Engineer: The target is a DUF6318 domain-containing protein from unclassified Phycicoccus, and the sequence may be one domain of it. The binder is a nanobody, and numbering runs sequentially along each chain.
Target sequence: MAVPPAASKKTPEGAEAFARFYTESMDAAMVAGSSAEITALSLRSCNACTRLIKVVDERAAKGQHQEKRSFTLGASQLDPSSSNTRPIVEVLVTNAGGRIVDQEGVTVSKLGEERLNFRHTLAWRDGWRVEKSELIR
Starting binder: QVQLVESGGGLVQAGGSLRLSCAASGSISDDMTMGWYRQAPGKERELVAAIYIGSGNTYYADSVKGRFTISRDNAKNTVYLQMNSLKPEDTAVYYCAANDFAYLSTYWGQGTQVTVSS

The predicted pose of the binder on its target:
């Protein structure tokens, strides 16, 4: 997925747009079985990002992936503790759940429906990058 | 995988106190959040309090601020909820949860009943 123009602006609105795009890119990575795009959008200092990348890569090594997209993004907002140089964005998600499947389409595991709140801390490095991420509920 | 075991629930009179414990078995990462949810009869499950493992930062629902305190014993992988000044409306099943960013999901305990009598 390409970073949208709105998410490429060094503004509070651009930061929020980027956080939403990154959140959708996490869902896309699980389905594609490829961590390349979320890796490019993450700083190495982001332990959570690194752990997510590892999960995607380990599943891919077993020939597994999430069967279909499952995120529906809800509201997002800048956290009150945000600054212009280090925006913090909360993104609400309904994760419909679904199946993790192997190369033959056989179900390996199932995921239930969840409501999630992601909290992304961003840094500007010739474009937004995720410095830290948390699943806060 | 993480398994969560709650303890400390029970019956208490209004104005009393209880301390809930949640012992985690398995790997806990600094990017995870642990916390307490509750579900009262006829209501949706709601977040009560959470602690961010890495930073130690805490969150409280408005309805419990000033009365409940969440804390963690890192050496024992245990999270506590100190519930003071309990009210009948605090009556619910309390669930320990661990939010794991890497799996984009939440691990749940089995729940412990808290009943506050008037």
């Amino acid at each position: 997925m390409a970073v949208p123009p709105a998410a490429s602006k060094k503004t509070p609105e651009g930061a929020e747009a980027f956080a939403r795009f990154y959140t959708e890119s996490m869902d896309a990575a699980m389905v594609a079985g490829s961590s390349a795009e979320i890796t490019a959008l993450s700083l190495r200092s982001c332990n959570a990002c690194t752990r997510l990348i590892k999960v995607v890569d380990e599943r891919a090594a077993k020939g597994q992936h999430q069967e279909k997209r499952s995120f529906t993004l809800g509201a997002s907002q800048l956290d009150p503790s945000s600054s212009n140089t280090r925006p913090i964005v909360e993104v609400l998600v309904t994760n419909a759940g679904g199946r993790i499947v192997d190369q033959e389409g056989v179900t390996v595991s199932k995921l239930g429906e969840e409501r999630l709140n992601f909290r992304h801390t961003l840094a500007w490095r010739d474009g937004w990058r995720v410095e830290k991420s948390e699943l806060i509920r | 995988q993480v398994q969560l075991v709650e303890s400390g629930g029970g019956l208490v009179q209004a104005g009393g106190s209880l301390r809930l414990s949640c012992a985690a078995s398995g790997s806990i990462s600094d990017d995870m959040t642990m916390g307490w949810y509750r579900q009262a009869p006829g209501k949706e499950r709601e977040l009560v309090a959470a602690i961010y493992i890495g930073s130690g930062n805490t969150y409280y629902a408005d309805s419990v601020k000033g009365r409940f305190t969440i804390s963690r014993d890192n050496a024992k992988n245990t999270v506590y909820l100190q519930m003071n000044s309990l009210k009948p409306e605090d009556t619910a099943v309390y669930y320990c949860a661990a939010n794991d960013f890497a799996y984009l999901s939440t691990y749940w305990g089995q729940g412990t009943q808290v009943t506050v009598s008037s």
What does the site look like?

Analyst: It combines a greasy pocket with a charged rim. Target Met26, Met30, Leu52, Phe71 and Phe118 form the pocket. Around it lie Arg51, Glu114, Glu134 and the strand from Leu135 to Arg137. In the starting pose, binder Phe101 and Leu104 fill the pocket, while Asp31 and Asp100 pair with target Arg51. All of this, structures and verdicts alike, is computed rather than measured, so whether any design really binds is unknown.

Engineer: Do Y52N and F101E together strengthen how the binder holds onto the target?

Analyst: No, binding is predicted to get much weaker, and the starting design remains the current lead. Tyr52 packs on target Ile136, and Phe101 spans Met26, Ala48, Leu52, Phe118 and Ser133 to Leu135. The variant has no reliable pose, so its new contacts are unknown. A likely factor is the negative charge of Glu101, which suits neither a greasy pocket nor nearby Glu134.

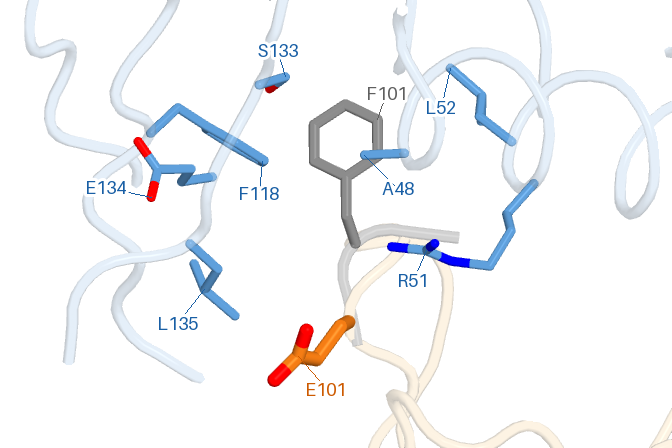
F101E, with the old side chain in gray, the new one in orange and target residues, including Leu52, Phe118 and Glu134, in blue. Throughout, dashed lines are the polar contacts of just the one model drawn; the text counts only contacts that most of the models share.

Engineer: Does the variant with F101L and Y103F lose affinity for the target?

Analyst: Yes, a plain loss is predicted, and the current lead stands. Phe101 has the broad pocket contacts just described, and Tyr103 packs on target Val55. No trustworthy pose shows what replaces them. Leucine is smaller than phenylalanine and not aromatic, so it may fill the pocket less well, but the two changes can't be separated.

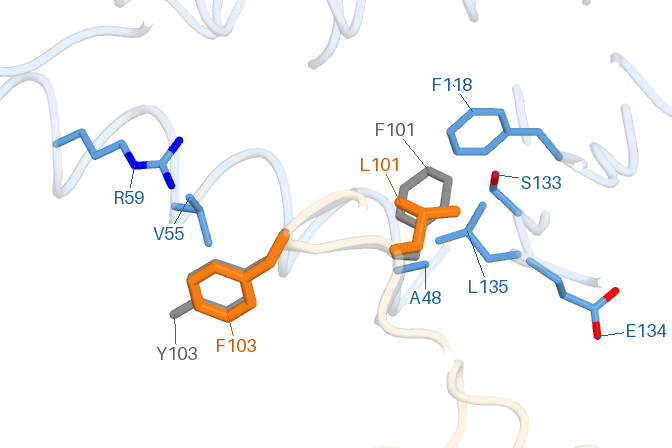
F101L and Y103F, drawn with target residues including Val55, Arg59, Phe118 and Leu135.

Engineer: Would A102L with T106G hurt how this binder sticks to the target?

Analyst: Yes, it's predicted to hurt badly, so the current lead is unchanged. Ala102 sits against target Arg51, and Thr106 hydrogen-bonds to Glu114 through both its backbone and its side chain. The new arrangement can't be placed with confidence. Glycine has no side chain to offer Glu114, which may be part of the cost.

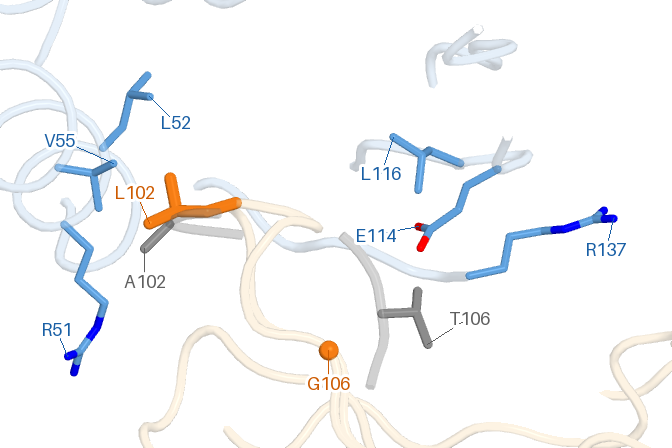
A102L and T106G, drawn with target residues including Arg51, Leu52, Val55 and Glu114.

Engineer: What's the likely effect of S29F plus L104F?

Analyst: Likely a gain in binding, and this variant becomes the current lead. Ser29 hydrogen-bonds to target Asn47 and touches Arg51; Phe29 keeps only the Arg51 contact. Phe104 holds all of Leu104's contacts, with Met30, Leu52, Phe71 and Phe118, and adds Met26. Thr106 loses its side-chain bond to Glu114 but keeps the backbone one. The larger hydrophobic surface at 104 plausibly helps, though the pair is untested apart.

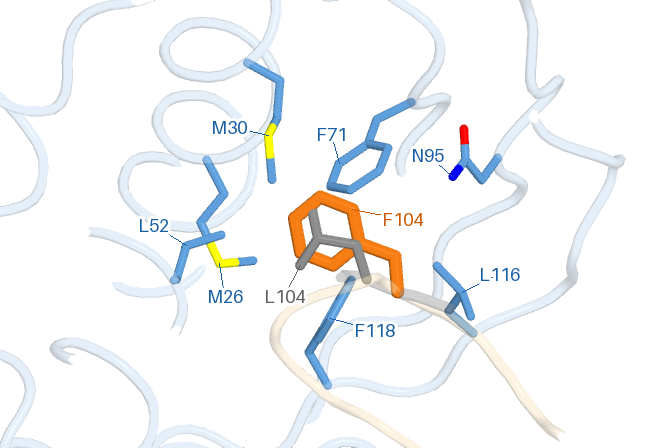
L104F, drawn with target residues including Met26, Met30, Leu52, Phe71 and Phe118.

Engineer: If F29W and A102L were made, would binding to the target suffer?

Analyst: Yes, binding would suffer heavily by the prediction, and the current lead stays. Phe29 and Ala102 both pack on target Arg51. With no dependable pose, the contacts can't say which change does the damage. Both new side chains are bulkier, so crowding around Arg51 is a reasonable suspicion.

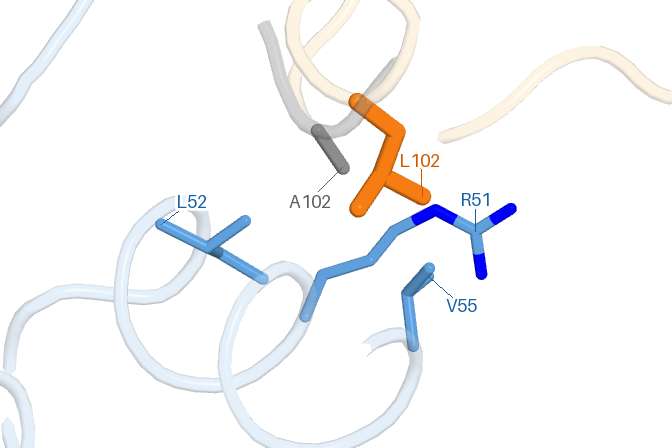
A102L, drawn with target residues Arg51, Leu52 and Val55.

Engineer: Is the variant with Y103P and T106Y predicted to bind the target more strongly?

Analyst: No, it appears to bind more weakly, and the current lead holds. Tyr103 packs on target Val55, whereas Pro103 only grazes Met30, Arg59 and Leu111. Tyr106 gives up the backbone bond to Glu114 and packs on Glu114, Leu116 and Leu135 instead. Ala102 also picks up Leu52. The added packing evidently doesn't compensate, perhaps because proline is too small to replace tyrosine's contact.

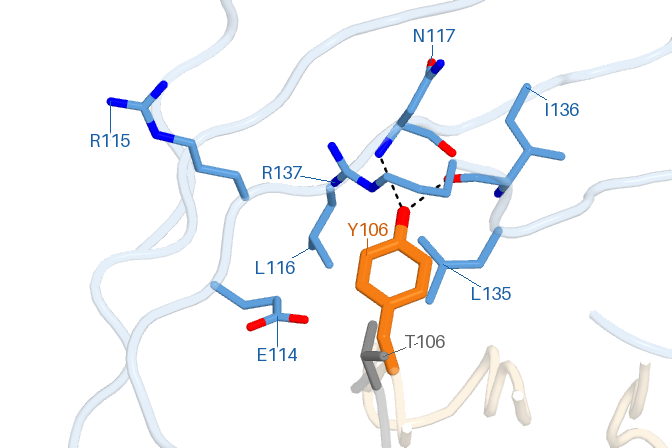
T106Y, drawn with target residues including Glu114, Leu116, Leu135 and Arg137.

Engineer: Do N99F and F104I strengthen the binder's hold?

Analyst: No, the prediction is a much weaker hold, and the current lead is kept. Residue 99 packs on target Leu135 either way. Ile104 keeps Met30 and Phe71 but drops Met26, Leu52 and Phe118, while Thr106 regains its side-chain bond to Glu114. The thinner pocket contact may contribute, but Phe99 could equally be at fault.

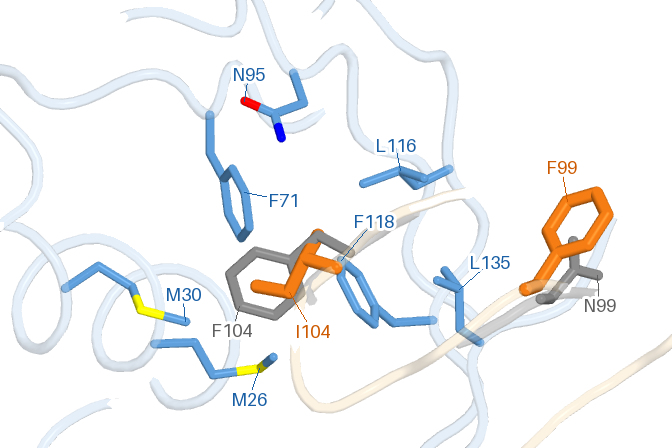
N99F and F104I, drawn with target residues including Met26, Met30, Phe71 and Leu135.

Engineer: Does the variant with A102D and F104M lose affinity?

Analyst: Yes, a large loss is predicted, and the current lead remains. Ala102 rests on target Arg51, and Phe104 fills the pocket from Met26 to Phe118. The variant's pose is too uncertain to read. Asp102 could in principle attract Arg51, so the contacts leave this result unexplained.

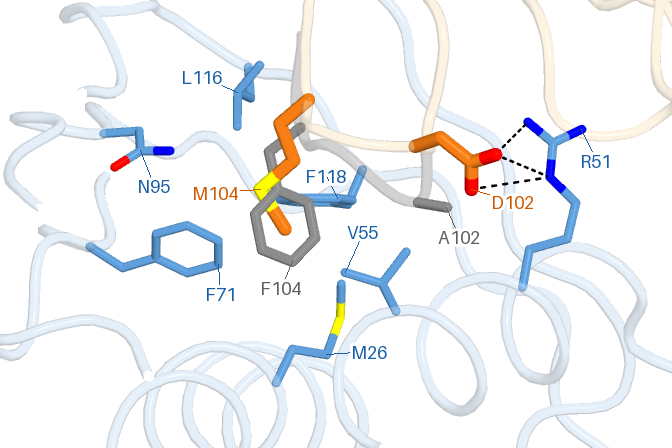
A102D and F104M, drawn with target residues including Met26, Arg51, Phe71 and Phe118.

Engineer: Would S55Y and Y103G hurt the binder's grip?

Analyst: Yes, they're predicted to hurt, and the current lead doesn't change. Ser55 has only a marginal touch on target Lys132, and Tyr55 finds nothing lasting. Tyr103 packs on Val55, while Gly103 makes no stable contact. Losing the tyrosine side chain may explain the drop, as nothing visible replaces it.

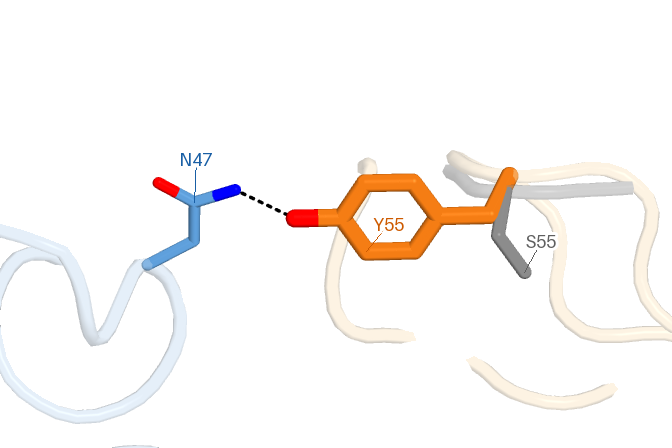
S55Y, with the old binder laid onto the new pose and target residue Asn47 drawn.

Engineer: What's the likely effect of F29L with A102I?

Analyst: Likely a severe loss in binding, leaving the current lead in place. Both old side chains pack on target Arg51, and the model can't settle on a pose for the new ones. Leu29 lacks the flat aromatic face that can stack on arginine, which may matter, but Ile102 changes the same spot.

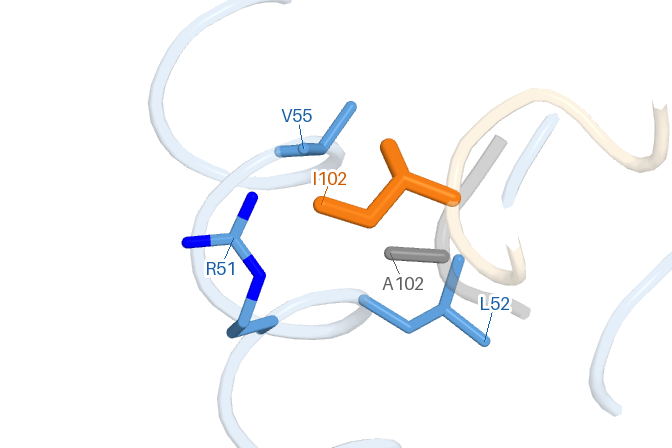
A102I, drawn with target residues Arg51, Leu52 and Val55.

Engineer: If N99L and T106K were made, would binding suffer?

Analyst: No, binding would actually improve by the prediction, and this variant is the new current lead. Asn99 touches only target Leu135; Leu99 covers Leu135, Ile136 and Arg137. Lys106 trades the backbone bond to Glu114 for packing on that residue, plus a side-chain bond to the backbone of Arg115. Greasy contact at 99 and a positive charge beside Glu114 both make chemical sense, though their shares are unknown.

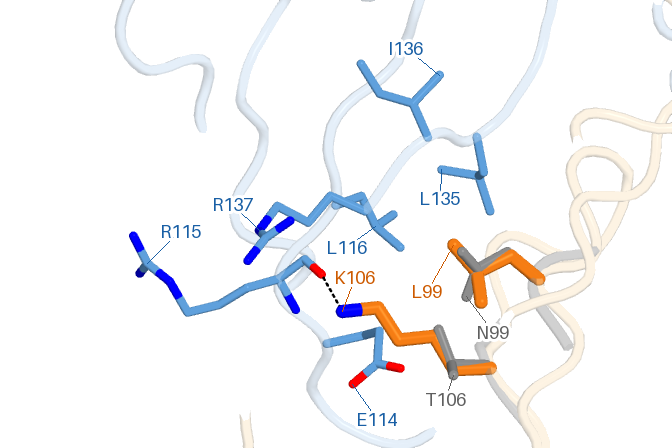
N99L and T106K, drawn with target residues including Glu114, Arg115, Leu135 and Ile136.

Engineer: Is the variant with Y52D and A102D predicted to bind more strongly?

Analyst: No, it appears to bind more weakly, and the current lead stays. Tyr52 packs on target Glu134 and Ile136; Asp52 pairs with Lys132 but sits near like-charged Glu134. Asp102 forms a salt bridge with Arg51, yet Asp100 loses its own and Asp31 loses its packing there. Phe104 gains a backbone bond to Asn95. One plausible reading is that Asp102 merely competes for an arginine already served.

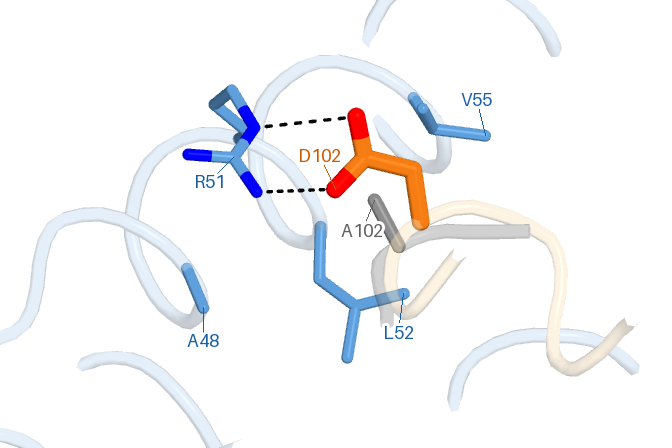
A102D, drawn with target residues Ala48, Arg51, Leu52 and Val55.

Engineer: Do F29S and L99N strengthen binding?

Analyst: No, it gets far weaker in the prediction, so the current lead is retained. Ser29 still packs on target Arg51 and adds a hydrogen bond. Asn99 bonds to the backbone of Leu135 but no longer covers Ile136 and Arg137. Lys106 gains a bond to Arg137's backbone, while Thr33 loses its bond to Leu135's. Lost greasy surface probably outweighs the new polar contacts.

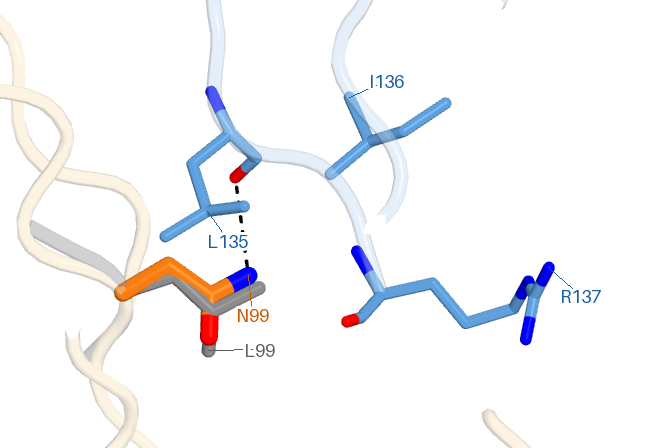
L99N, drawn with target residues Leu135, Ile136 and Arg137.

Engineer: Does the variant with A102Y and Y103H lose affinity?

Analyst: No, affinity is predicted to hold about level, and without a gain the current lead stays. Tyr102 reaches target Ala48, Arg51 and Leu52, while His103 only skims Val55, Arg59 and Leu111. Elsewhere, Tyr52 gains a bond to Ile136's backbone, but Phe29 loses Arg51 and Thr33 its bond to Leu135's backbone. Gains and losses seem to offset each other.

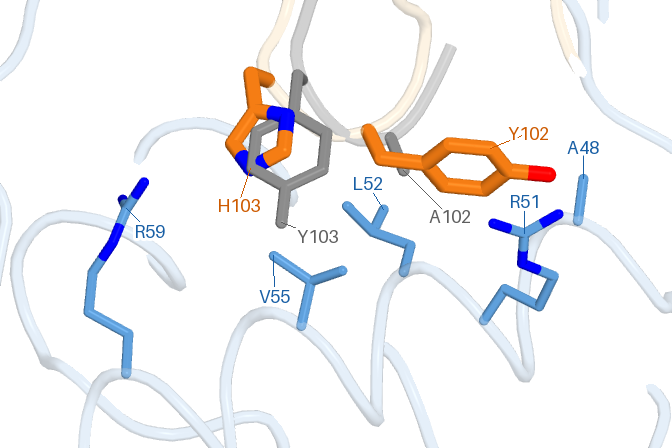
A102Y and Y103H, drawn with target residues including Ala48, Arg51, Leu52 and Val55.

Engineer: Would N57R and F104I hurt the binder's hold?

Analyst: No, they should help, by the prediction, and this variant becomes the current lead. Asn57 has no stable contact; Arg57 forms a salt bridge with target Glu134 and packs on Arg119, despite the like charge. Ile104 keeps Met26, Met30 and Phe71 but gives up Leu52 and Phe118. Phe101 adds His120. The new salt bridge is a likely contributor, though the changes come together.

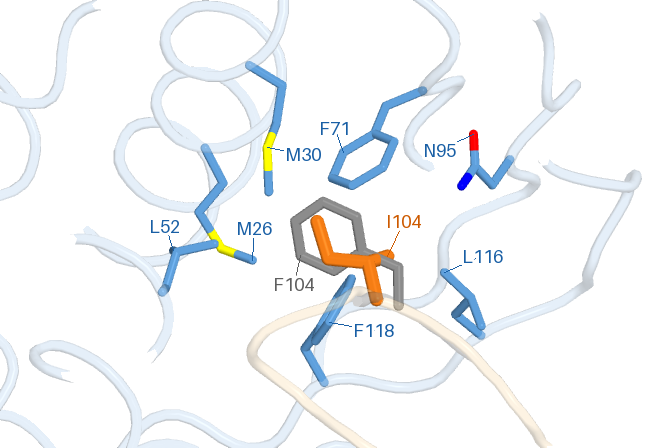
F104I, drawn with target residues including Met26, Met30, Leu52, Phe71 and Phe118.

Engineer: What's the likely effect of Y52N plus F101N?

Analyst: Likely a large loss in binding, and the current lead stands. Tyr52 packs on target Ile136, and Phe101 spans the pocket from Met26 to Phe118 and on to His120, Ser133 and Glu134. No believable pose emerges for the variant. Asparagine is small and polar, a poor substitute for an aromatic ring in either place.

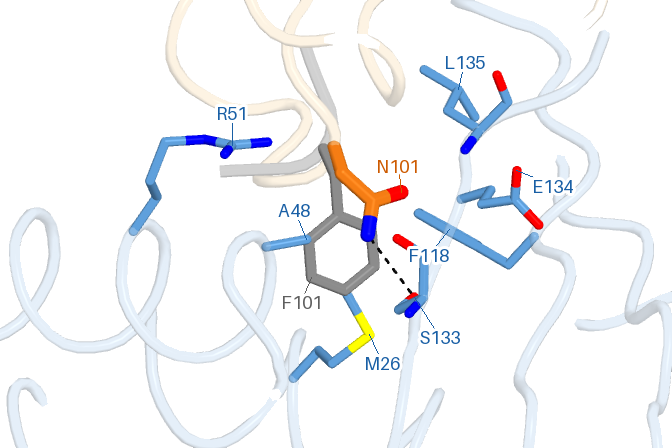
F101N, drawn with target residues including Met26, Ala48, Phe118 and Glu134.

Engineer: Which design is best overall?

Analyst: The one carrying S29F, N57R, N99L, L104I and T106K, predicted to be far better than the start. In its pose, Lys106 also forms a salt bridge with target Glu114.
Best design: QVQLVESGGGLVQAGGSLRLSCAASGSIFDDMTMGWYRQAPGKERELVAAIYIGSGRTYYADSVKGRFTISRDNAKNTVYLQMNSLKPEDTAVYYCAALDFAYISKYWGQGTQVTVSS

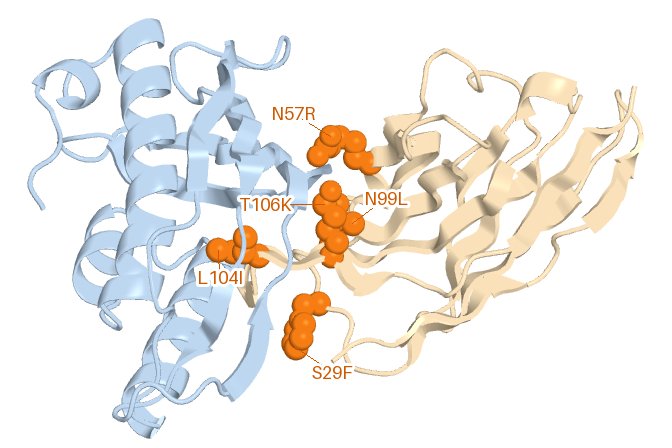
The whole final complex, with the target in pale blue, the binder in pale orange and side chains that differ from the start as orange spheres.

Engineer: So what does this target want from a binder?

Analyst: The predictions favor a greasy core with matched charges around it. Position 101 wants phenylalanine: glutamate, leucine and asparagine all come with losses. Position 104 wants a hydrophobic side chain; both phenylalanine and isoleucine appear in improved designs, though isoleucine also appears in a failed pair. Leucine suits 99 better than asparagine or phenylalanine, as far as paired changes can show. Tyrosine is best kept at 52, where asparagine and aspartate accompany losses.

At the rim, Asp31 and Asp100 answer target Arg51, Arg57 answers Glu134, and Lys106 answers Glu114. Phenylalanine at 29 is favored over tryptophan, leucine and serine, again only in pairs. Alanine at 102 is the safe choice: leucine, isoleucine and aspartate all sit in weaker variants, while tyrosine is tolerated alongside His103. Tyr103 is also worth keeping, since glycine, proline and phenylalanine there come with losses. Above all, avoid polar or acidic replacements in the pocket, and avoid adding acids near Glu134.